The starting design is a nanobody modelled against a DUF1795 domain-containing protein from Micrococcaceae.

Target sequence: MHNPEIEFTLSEHRDARFRLPIPQDWEMDTSGSDKGVFIYMGSEAWGSSRFRPNIVVIQRAYDYRHDNDEDFYREILATDAGLADQLAEYRNIHLSWDTLGEDSAAVLRVSSYRNEEGTPLMLYQWNALRSGLEVNFAITFPTADYSVWADLAYAWAKDFEWTV

Starting nanobody: ELQLVESGGGLVQAGGSLTVSCAASGFTLSRYHMGWSRQAPGKERELVAYIIGAIIIKYEDTVKGRFTISRDNAKNTLYLQMNSLKPEDTAMYYCARLKLVNNKASYWGQGTQVTVSG

Computed backbone of the complex, before any changes:
Amino acid sequence: MHNPEIEFTLSEHRDARFRLPIPQDWEMDTSGSDKGVFIYMGSEAWGSSRFRPNIVVIQRAYDYRHDNDEDFYREILATDAGLADQLAEYRNIHLSWDTLGEDSAAVLRVSSYRNEEGTPLMLYQWNALRSGLEVNFAITFPTADYSVWADLAYAWAKDFEWTV
Amino acid sequence: ELQLVESGGGLVQAGGSLTVSCAASGFTLSRYHMGWSRQAPGKERELVAYIIGAIIIKYEDTVKGRFTISRDNAKNTLYLQMNSLKPEDTAMYYCARLKLVNNKASYWGQGTQVTVSG
């Protein structure tokens, strides 16, 4: 097991309505922050392949579209068709309720696909509504590293911090 | 409803071994950053071992090679196997749920006493 010295610091941005623990050797790309897009790219030291594991947070204003949690769940499920059209070898593995941060309900989608370089990837997405915002917290990593990354992804989602 | 309950402490002679356990309820243990801390009389509480997911395991230098952190996901239980125990390992041992930033504890158990004589 590769176990480097890892230190997490809390990443903040003036446009973000969240804080996120990020390892100090990860790179942050905030060029899309005015559009609600925040990208955190890992180093090769975190994986067994040349693919850089990453986190993407998409944050957008939520127009009131749902009367209840069941409607939100169905909306997230309905987006599968678009992903299947755009991502090679897309498979929805699991859809369930979970939490993003300490106490916000989220729809978790676990899926897999193959990128343009042919790398099989896992995609974990937490989709949550809070304080007029919709947030998608997405973690992507190689399927070859599943046994290492799957539990880490959950720990990371639990330490996501809402600022609203 | 969230609980961390430690057990398995006791009196052991120097050079001996002991395993302490932490039963978690109200959350899925494998989905959190978890660790063991200890507090000796008159000292500050110190993190001795932690586990993040399946891959990130770290030990405080004075216990490295002697202590092993592990978990049993089916039992929702965290373990600390302690070998080659020394009198300076005498402490109250606490199971903790940790934040990734600075390994700050968000929850503690009540602890289990380990006393190493001789």
């Amino acid at each position: 097991m590769h176990n480097p010295e890892i230190e997490f610091t809390l990443s903040e941005h003036r446009d973000a309505r969240f804080r996120l623990p990020i390892p100090q050797d990860w790179e942050m790309d905030t060029s899309g922050s005015d559009k609600g897009v925040f990208i955190y790219m890992g180093s090769e030291a975190w994986g067994s392949s040349r693919f850089r594991p990453n986190i993407v947070v998409i944050q957008r204003a939520y127009d009131y579209r749902h009367d209840n949690d069941e409607d939100f769940y169905r909306e997230i499920l309905a987006t599968d068709a678009g992903l299947a059209d755009q991502l090679a070898e897309y498979r929805n593995i699991h859809l369930s309720w979970d939490t993003l941060g300490e106490d916000s309900a989220a729809v978790l989608r676990v899926s897999s696909y193959r990128n343009e370089e042919g790398t099989p990837l896992m995609l974990y997405q937490w989709n949550a509504l809070r304080s007029g915002l919709e947030v998608n917290f997405a973690i992507t990593f190689p399927t070859a590293d599943y046994s290492v990354w799957a539990d880490l992804a959950y720990a990371w989602a639990k330490d996501f911090e809402w600022t609203v | 409803e969230l609980q961390l309950v430690e057990s398995g402490g006791g009196l052991v002679q120097a050079g001996g071994s002991l395993t302490v356990s932490c039963a978690a309820s109200g959350f899925t243990l494998s989905r959190y950053h978890m660790g063991w801390s200890r507090q000796a009389p008159g000292k500050e509480r110190e993190l001795v071992a932690y586990i993040i997911g399946a891959i990130i395991i770290k030990y405080e230098d004075t216990v490295k090679g002697r202590f092993t952190i592990s978990r049993d996901n089916a039992k929702n239980t965290l373990y600390l196997q302690m070998n080659s125990l020394k009198p300076e390992d005498t402490a109250m041992y606490y199971c903790a749920r940790l934040k990734l930033v600075n390994n700050k504890a968000s929850y503690w158990g009540q602890g289990t006493q380990v006393t190493v004589s001789g």

Residues are numbered sequentially along each chain, not by an antibody scheme. The binder's CDR1 lies against helical target residues Y154, A155 and K158, while CDR2 reaches V148 and the target's N-terminal loop. CDR3 meets a largely hydrophobic patch around target F8, P21 and W156, and binder framework residue R71 forms a salt bridge with target D151.

The structures are computed, and so is every verdict on whether binding rises, falls or holds. Each step is compared with the reference, the best design up to that point.

## Step 1: L100V

What happens when binder L100, in CDR3, shrinks to valine?

The modelled interaction gets far weaker. Leucine rests against target F8, P21, W156 and D159, with a backbone hydrogen bond to D159. Valine may be too short to fill this site, but the variant cannot be placed reliably enough to check.

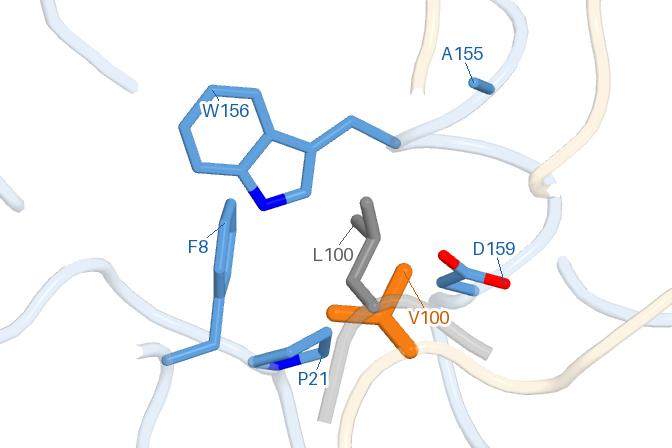
L100V near target F8, P21 and W156, with the old side chain in gray, the new one in orange and target residues in blue. The close-ups each come from a single predicted structure, whose polar contacts are dashed; the text goes by what most predictions agree on, which may be fewer bonds.

## Step 2: I55F

How does phenylalanine compare with the binder's I55 in CDR2?

Predicted binding is about the same, and the reference stands. Both side chains lean on target V148, and the larger ring finds no additional partner.

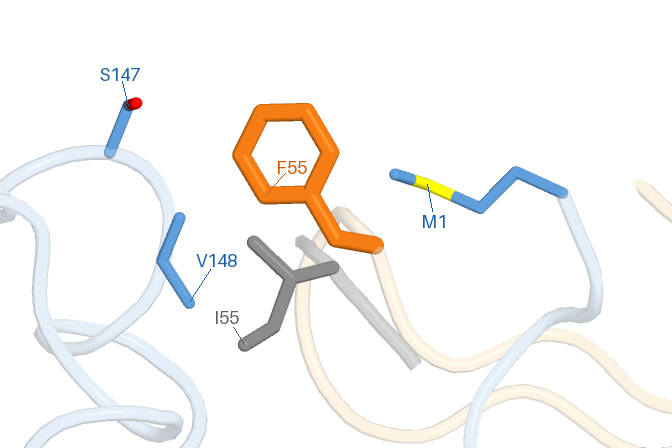
I55F beside target M1, S147 and V148.

## Step 3: L100W

What if binder L100 grows to tryptophan?

This substitution brings a large predicted loss. With no trustworthy binding geometry, its contacts are unknown. Taken with valine, the result suggests that the site around target F8 and W156 accepts a narrow range of shapes.

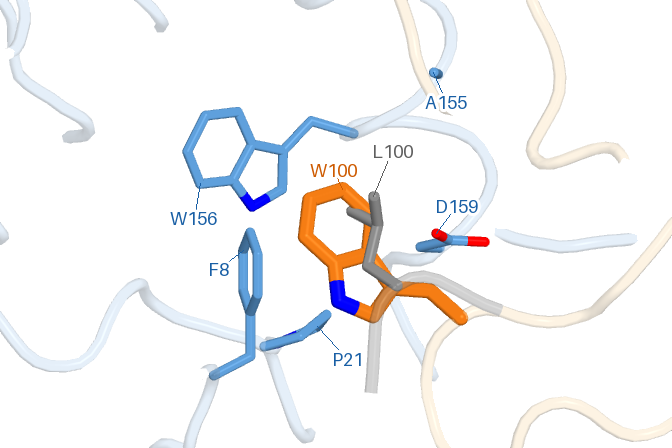
L100W among target F8, P21, W156 and D159.

## Step 4: I55E

What follows from replacing binder I55 with glutamate?

The modelled interaction gets stronger, and this variant becomes the reference. Glutamate keeps the contact with target V148, and also touches and hydrogen-bonds to S147. That hydrogen bond, which neither the isoleucine nor the phenylalanine side chain can make, plausibly explains the difference.

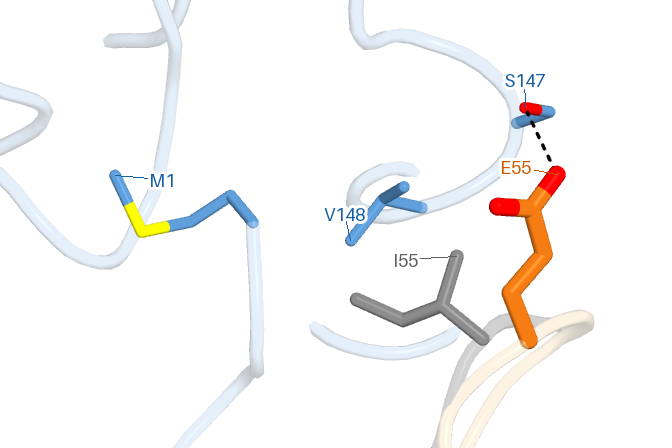
I55E with target M1, S147 and V148.

## Step 5: R31H

In CDR1, how does histidine fare in place of binder R31?

It is predicted to boost binding and joins E55 in the reference. Both residues lie against target Y154 and make a backbone-to-backbone hydrogen bond with A155, so the contacts leave the improvement unexplained.

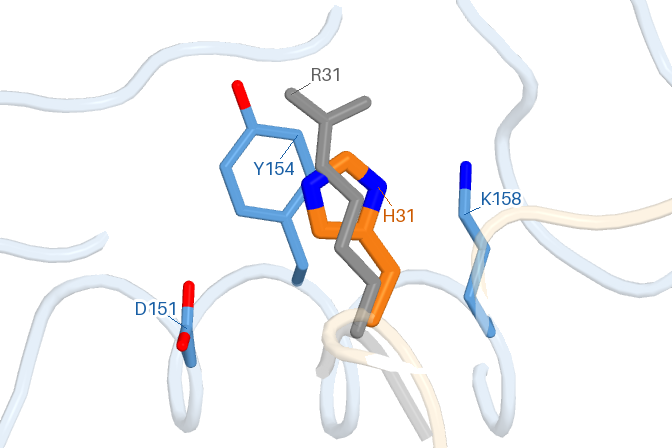
R31H beside target D151, Y154 and K158.

## Step 6: L100I

What is the effect of exchanging binder L100 for its isomer, isoleucine?

The exchange is predicted to diminish binding. Isoleucine retains the contacts with target F8 and D159, but trades P21 and W156 for A155. Binder V101 also loses target P21, and binder E55 loses target S147. Since the volume is unchanged, leucine's branching farther from the backbone probably matters.

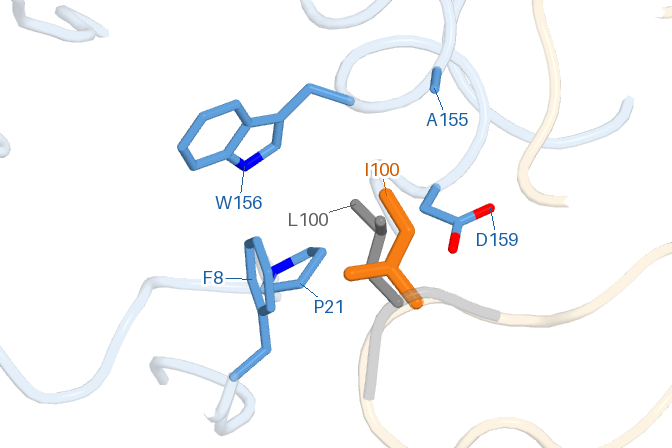
L100I among target F8, P21, A155, W156 and D159.

## Step 7: Y32K

How does the complex respond when binder Y32, in CDR1, becomes lysine?

Lysine is predicted to destabilize the complex greatly. Tyrosine lies against target K158, whereas lysine, which shares that residue's charge, finds no lasting partner.

The surroundings shift too. The binder gains hydrogen bonds from H31 and the A54 backbone to target D151, but loses R71's salt bridge to it and H31's backbone bond to target A155. Binder I56 moves from target I6 to V148.

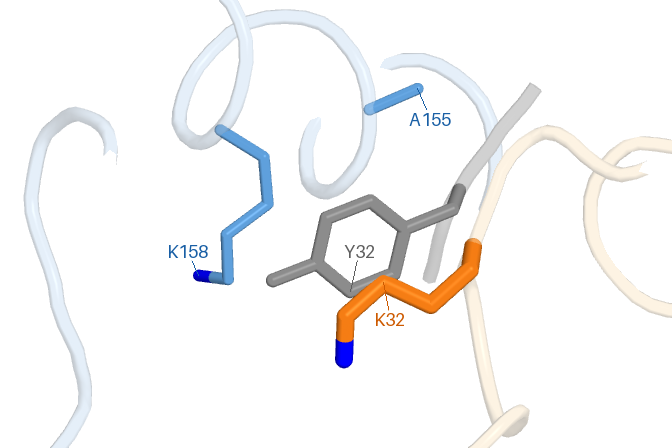
Y32K next to target A155 and K158.

## Step 8: H31I

What does isoleucine do in place of binder H31?

The predicted loss is large, so histidine stays. The contact with target Y154 and the backbone bond to A155 both persist and offer no explanation. Perhaps the flat, polar groups of histidine and arginine suit this spot better than a branched hydrocarbon.

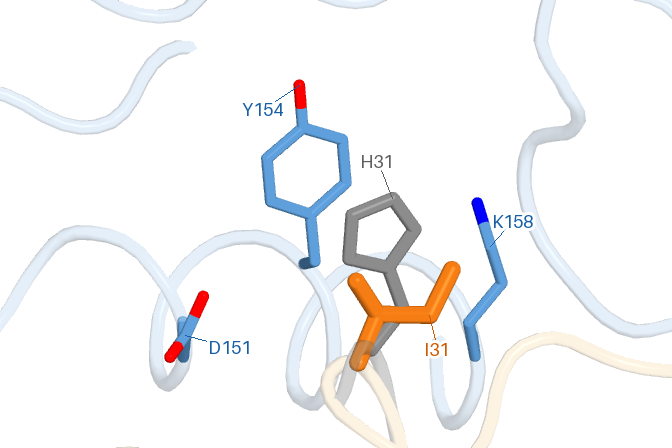
H31I near target D151, Y154 and K158.

## Step 9: H33Y

Farther along CDR1, what comes of changing binder H33 to tyrosine?

The modelled interaction gets weaker. Either ring only grazes target A155, but binder I56 loses a contact with target L152. The cost may be indirect, with the larger ring disturbing CDR2.

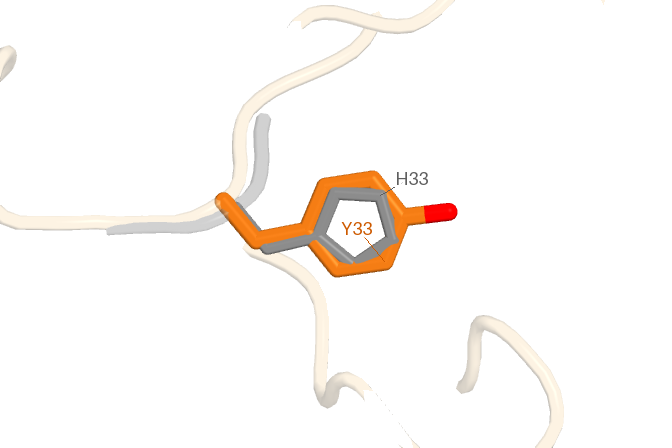
A close-up of binder substitution H33Y.

## Step 10: A54E

What happens if glutamate replaces binder A54 in CDR2?

Computed binding holds about level, and the reference keeps alanine. Alanine sits at the fringe of target S147 and D151. Glutamate settles against S147 but brings its negative charge near D151, and the two effects may cancel.

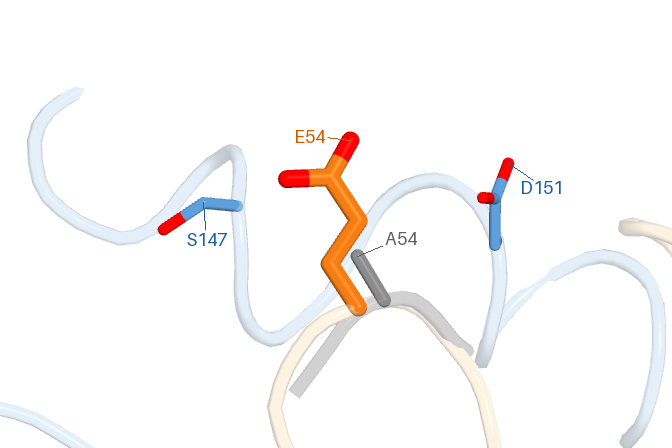
A54E beside target S147 and D151.

## Step 11: Y32I

How does isoleucine compare with binder Y32?

It is predicted to diminish binding sharply. Isoleucine still touches target K158, yet binder H31, A54, I56 and R71 change contacts just as they do with lysine. Charge repulsion cannot explain both results, so the likelier inference is that tyrosine's ring helps seat CDR1 on the helix.

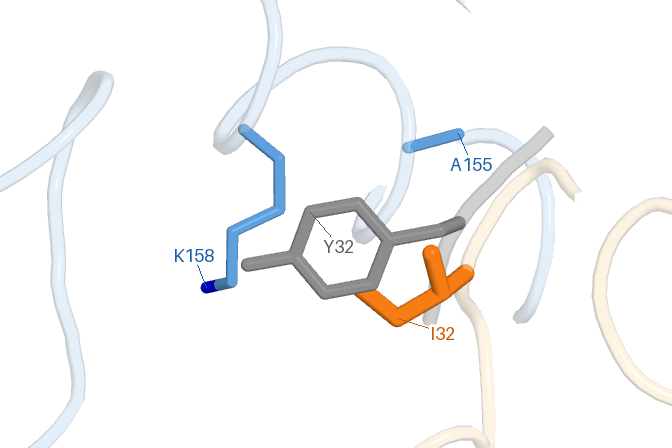
Y32I with target A155 and K158.

## Step 12: G53S

What results when binder G53, in CDR2, becomes serine?

Serine is predicted to stabilize the complex and is carried forward with H31 and E55. Glycine only brushes target D151 and L152, while serine hydrogen-bonds to the backbone of S147 and V148. Nearby, binder I52 gains contact with target L152 and binder I56 with target V148, and binder I57 regains a backbone hydrogen bond to target N3 seen in the starting design. The small hydroxyl group appears to anchor the whole loop.

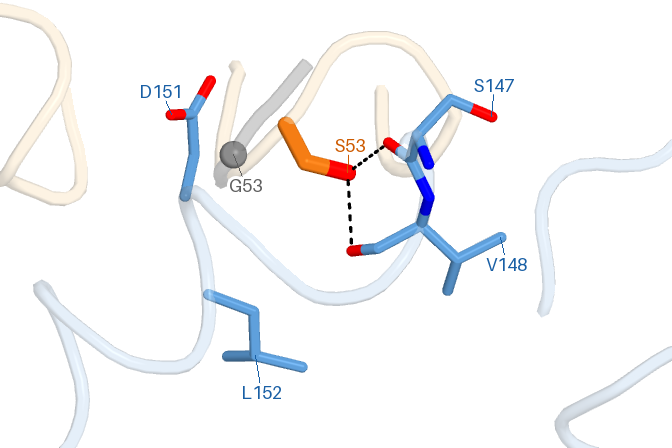
G53S near target S147, V148, D151 and L152.

## Step 13: K99R

In CDR3, what changes when binder K99 becomes arginine?

The modelled interaction is essentially as strong as before, and lysine is retained. The salt bridge switches from target E102 to E161, apparently an even trade. Elsewhere, binder K58 comes to rest on target E5, while binder I57 loses its bond to target N3.

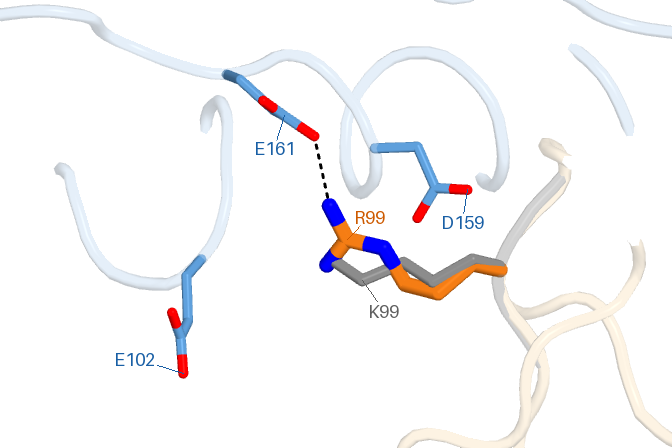
K99R among target E102, D159 and E161.

## Step 14: Y107K

How does lysine fare in place of binder Y107, at the end of CDR3?

There is no appreciable predicted gain or loss, so the reference is unchanged. Neither residue engages the target consistently, which probably explains the tolerance.

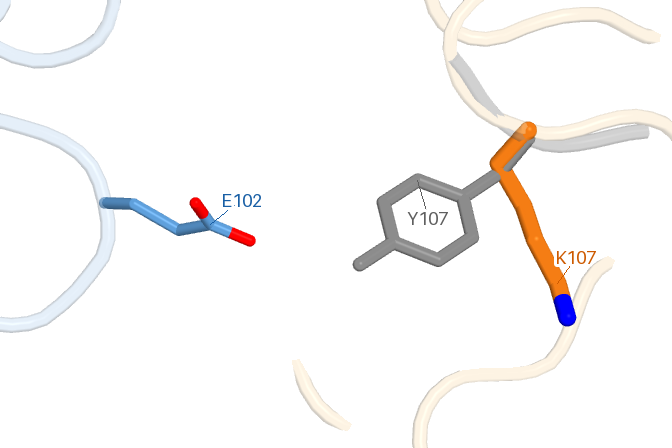
Y107K shown with target E102.

## Step 15: L98I

What if isoleucine replaces binder L98 in CDR3?

The result is a predicted loss. Leucine's faint contact with target D159 disappears, as does the hydrogen bond from binder S53 to the backbone of target S147. Leucine may help position the binding loops despite touching little itself.

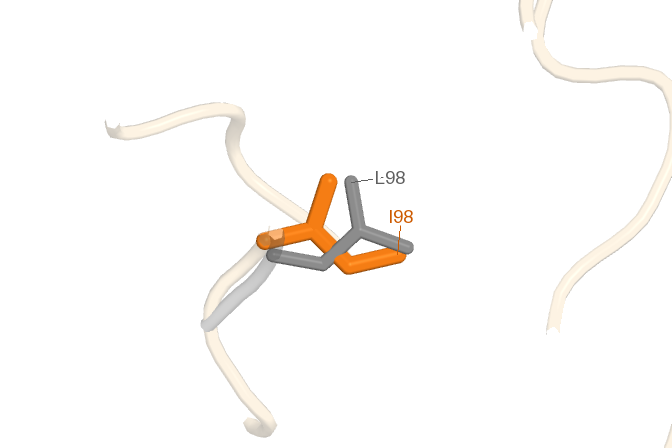
A close-up of binder substitution L98I.

## The resulting design

The best design of the series carries R31H, G53S and I55E. Its modelled interaction is far stronger than the starting design's, and its interface is predicted with confidence.

Final nanobody: ELQLVESGGGLVQAGGSLTVSCAASGFTLSHYHMGWSRQAPGKERELVAYIISAEIIKYEDTVKGRFTISRDNAKNTLYLQMNSLKPEDTAMYYCARLKLVNNKASYWGQGTQVTVSG

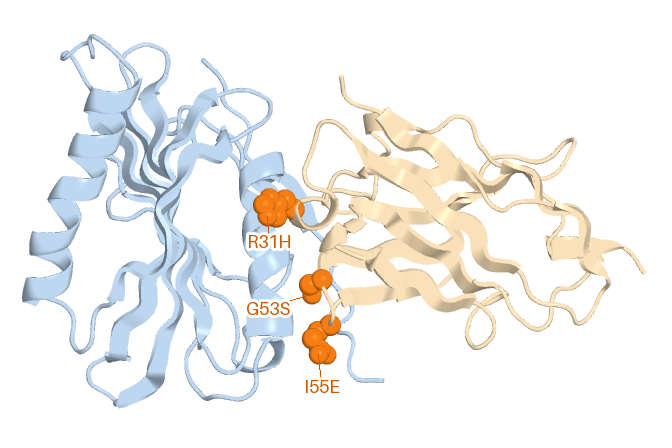
The final complex, with the target in pale blue, the binder in pale orange and the side chains that differ from the start as orange spheres.

Against this target, the predictions favor leucine at binder position 100, which covers the hydrophobic patch around target F8 and P21 together with binder V101. In CDR1 they favor histidine at 31 and tyrosine at 32, against target Y154 and K158. In CDR2 they favor side chains that hydrogen-bond around target S147 and V148: serine at 53 and glutamate at 55.

Binder position 99 accepts either lysine or arginine, and positions 54 and 107 tolerate the substitutions tried. The predictions argue against resizing or rebranching L100, replacing the ring of Y32 with lysine or isoleucine, putting isoleucine at 31 or 98, and enlarging H33 to tyrosine.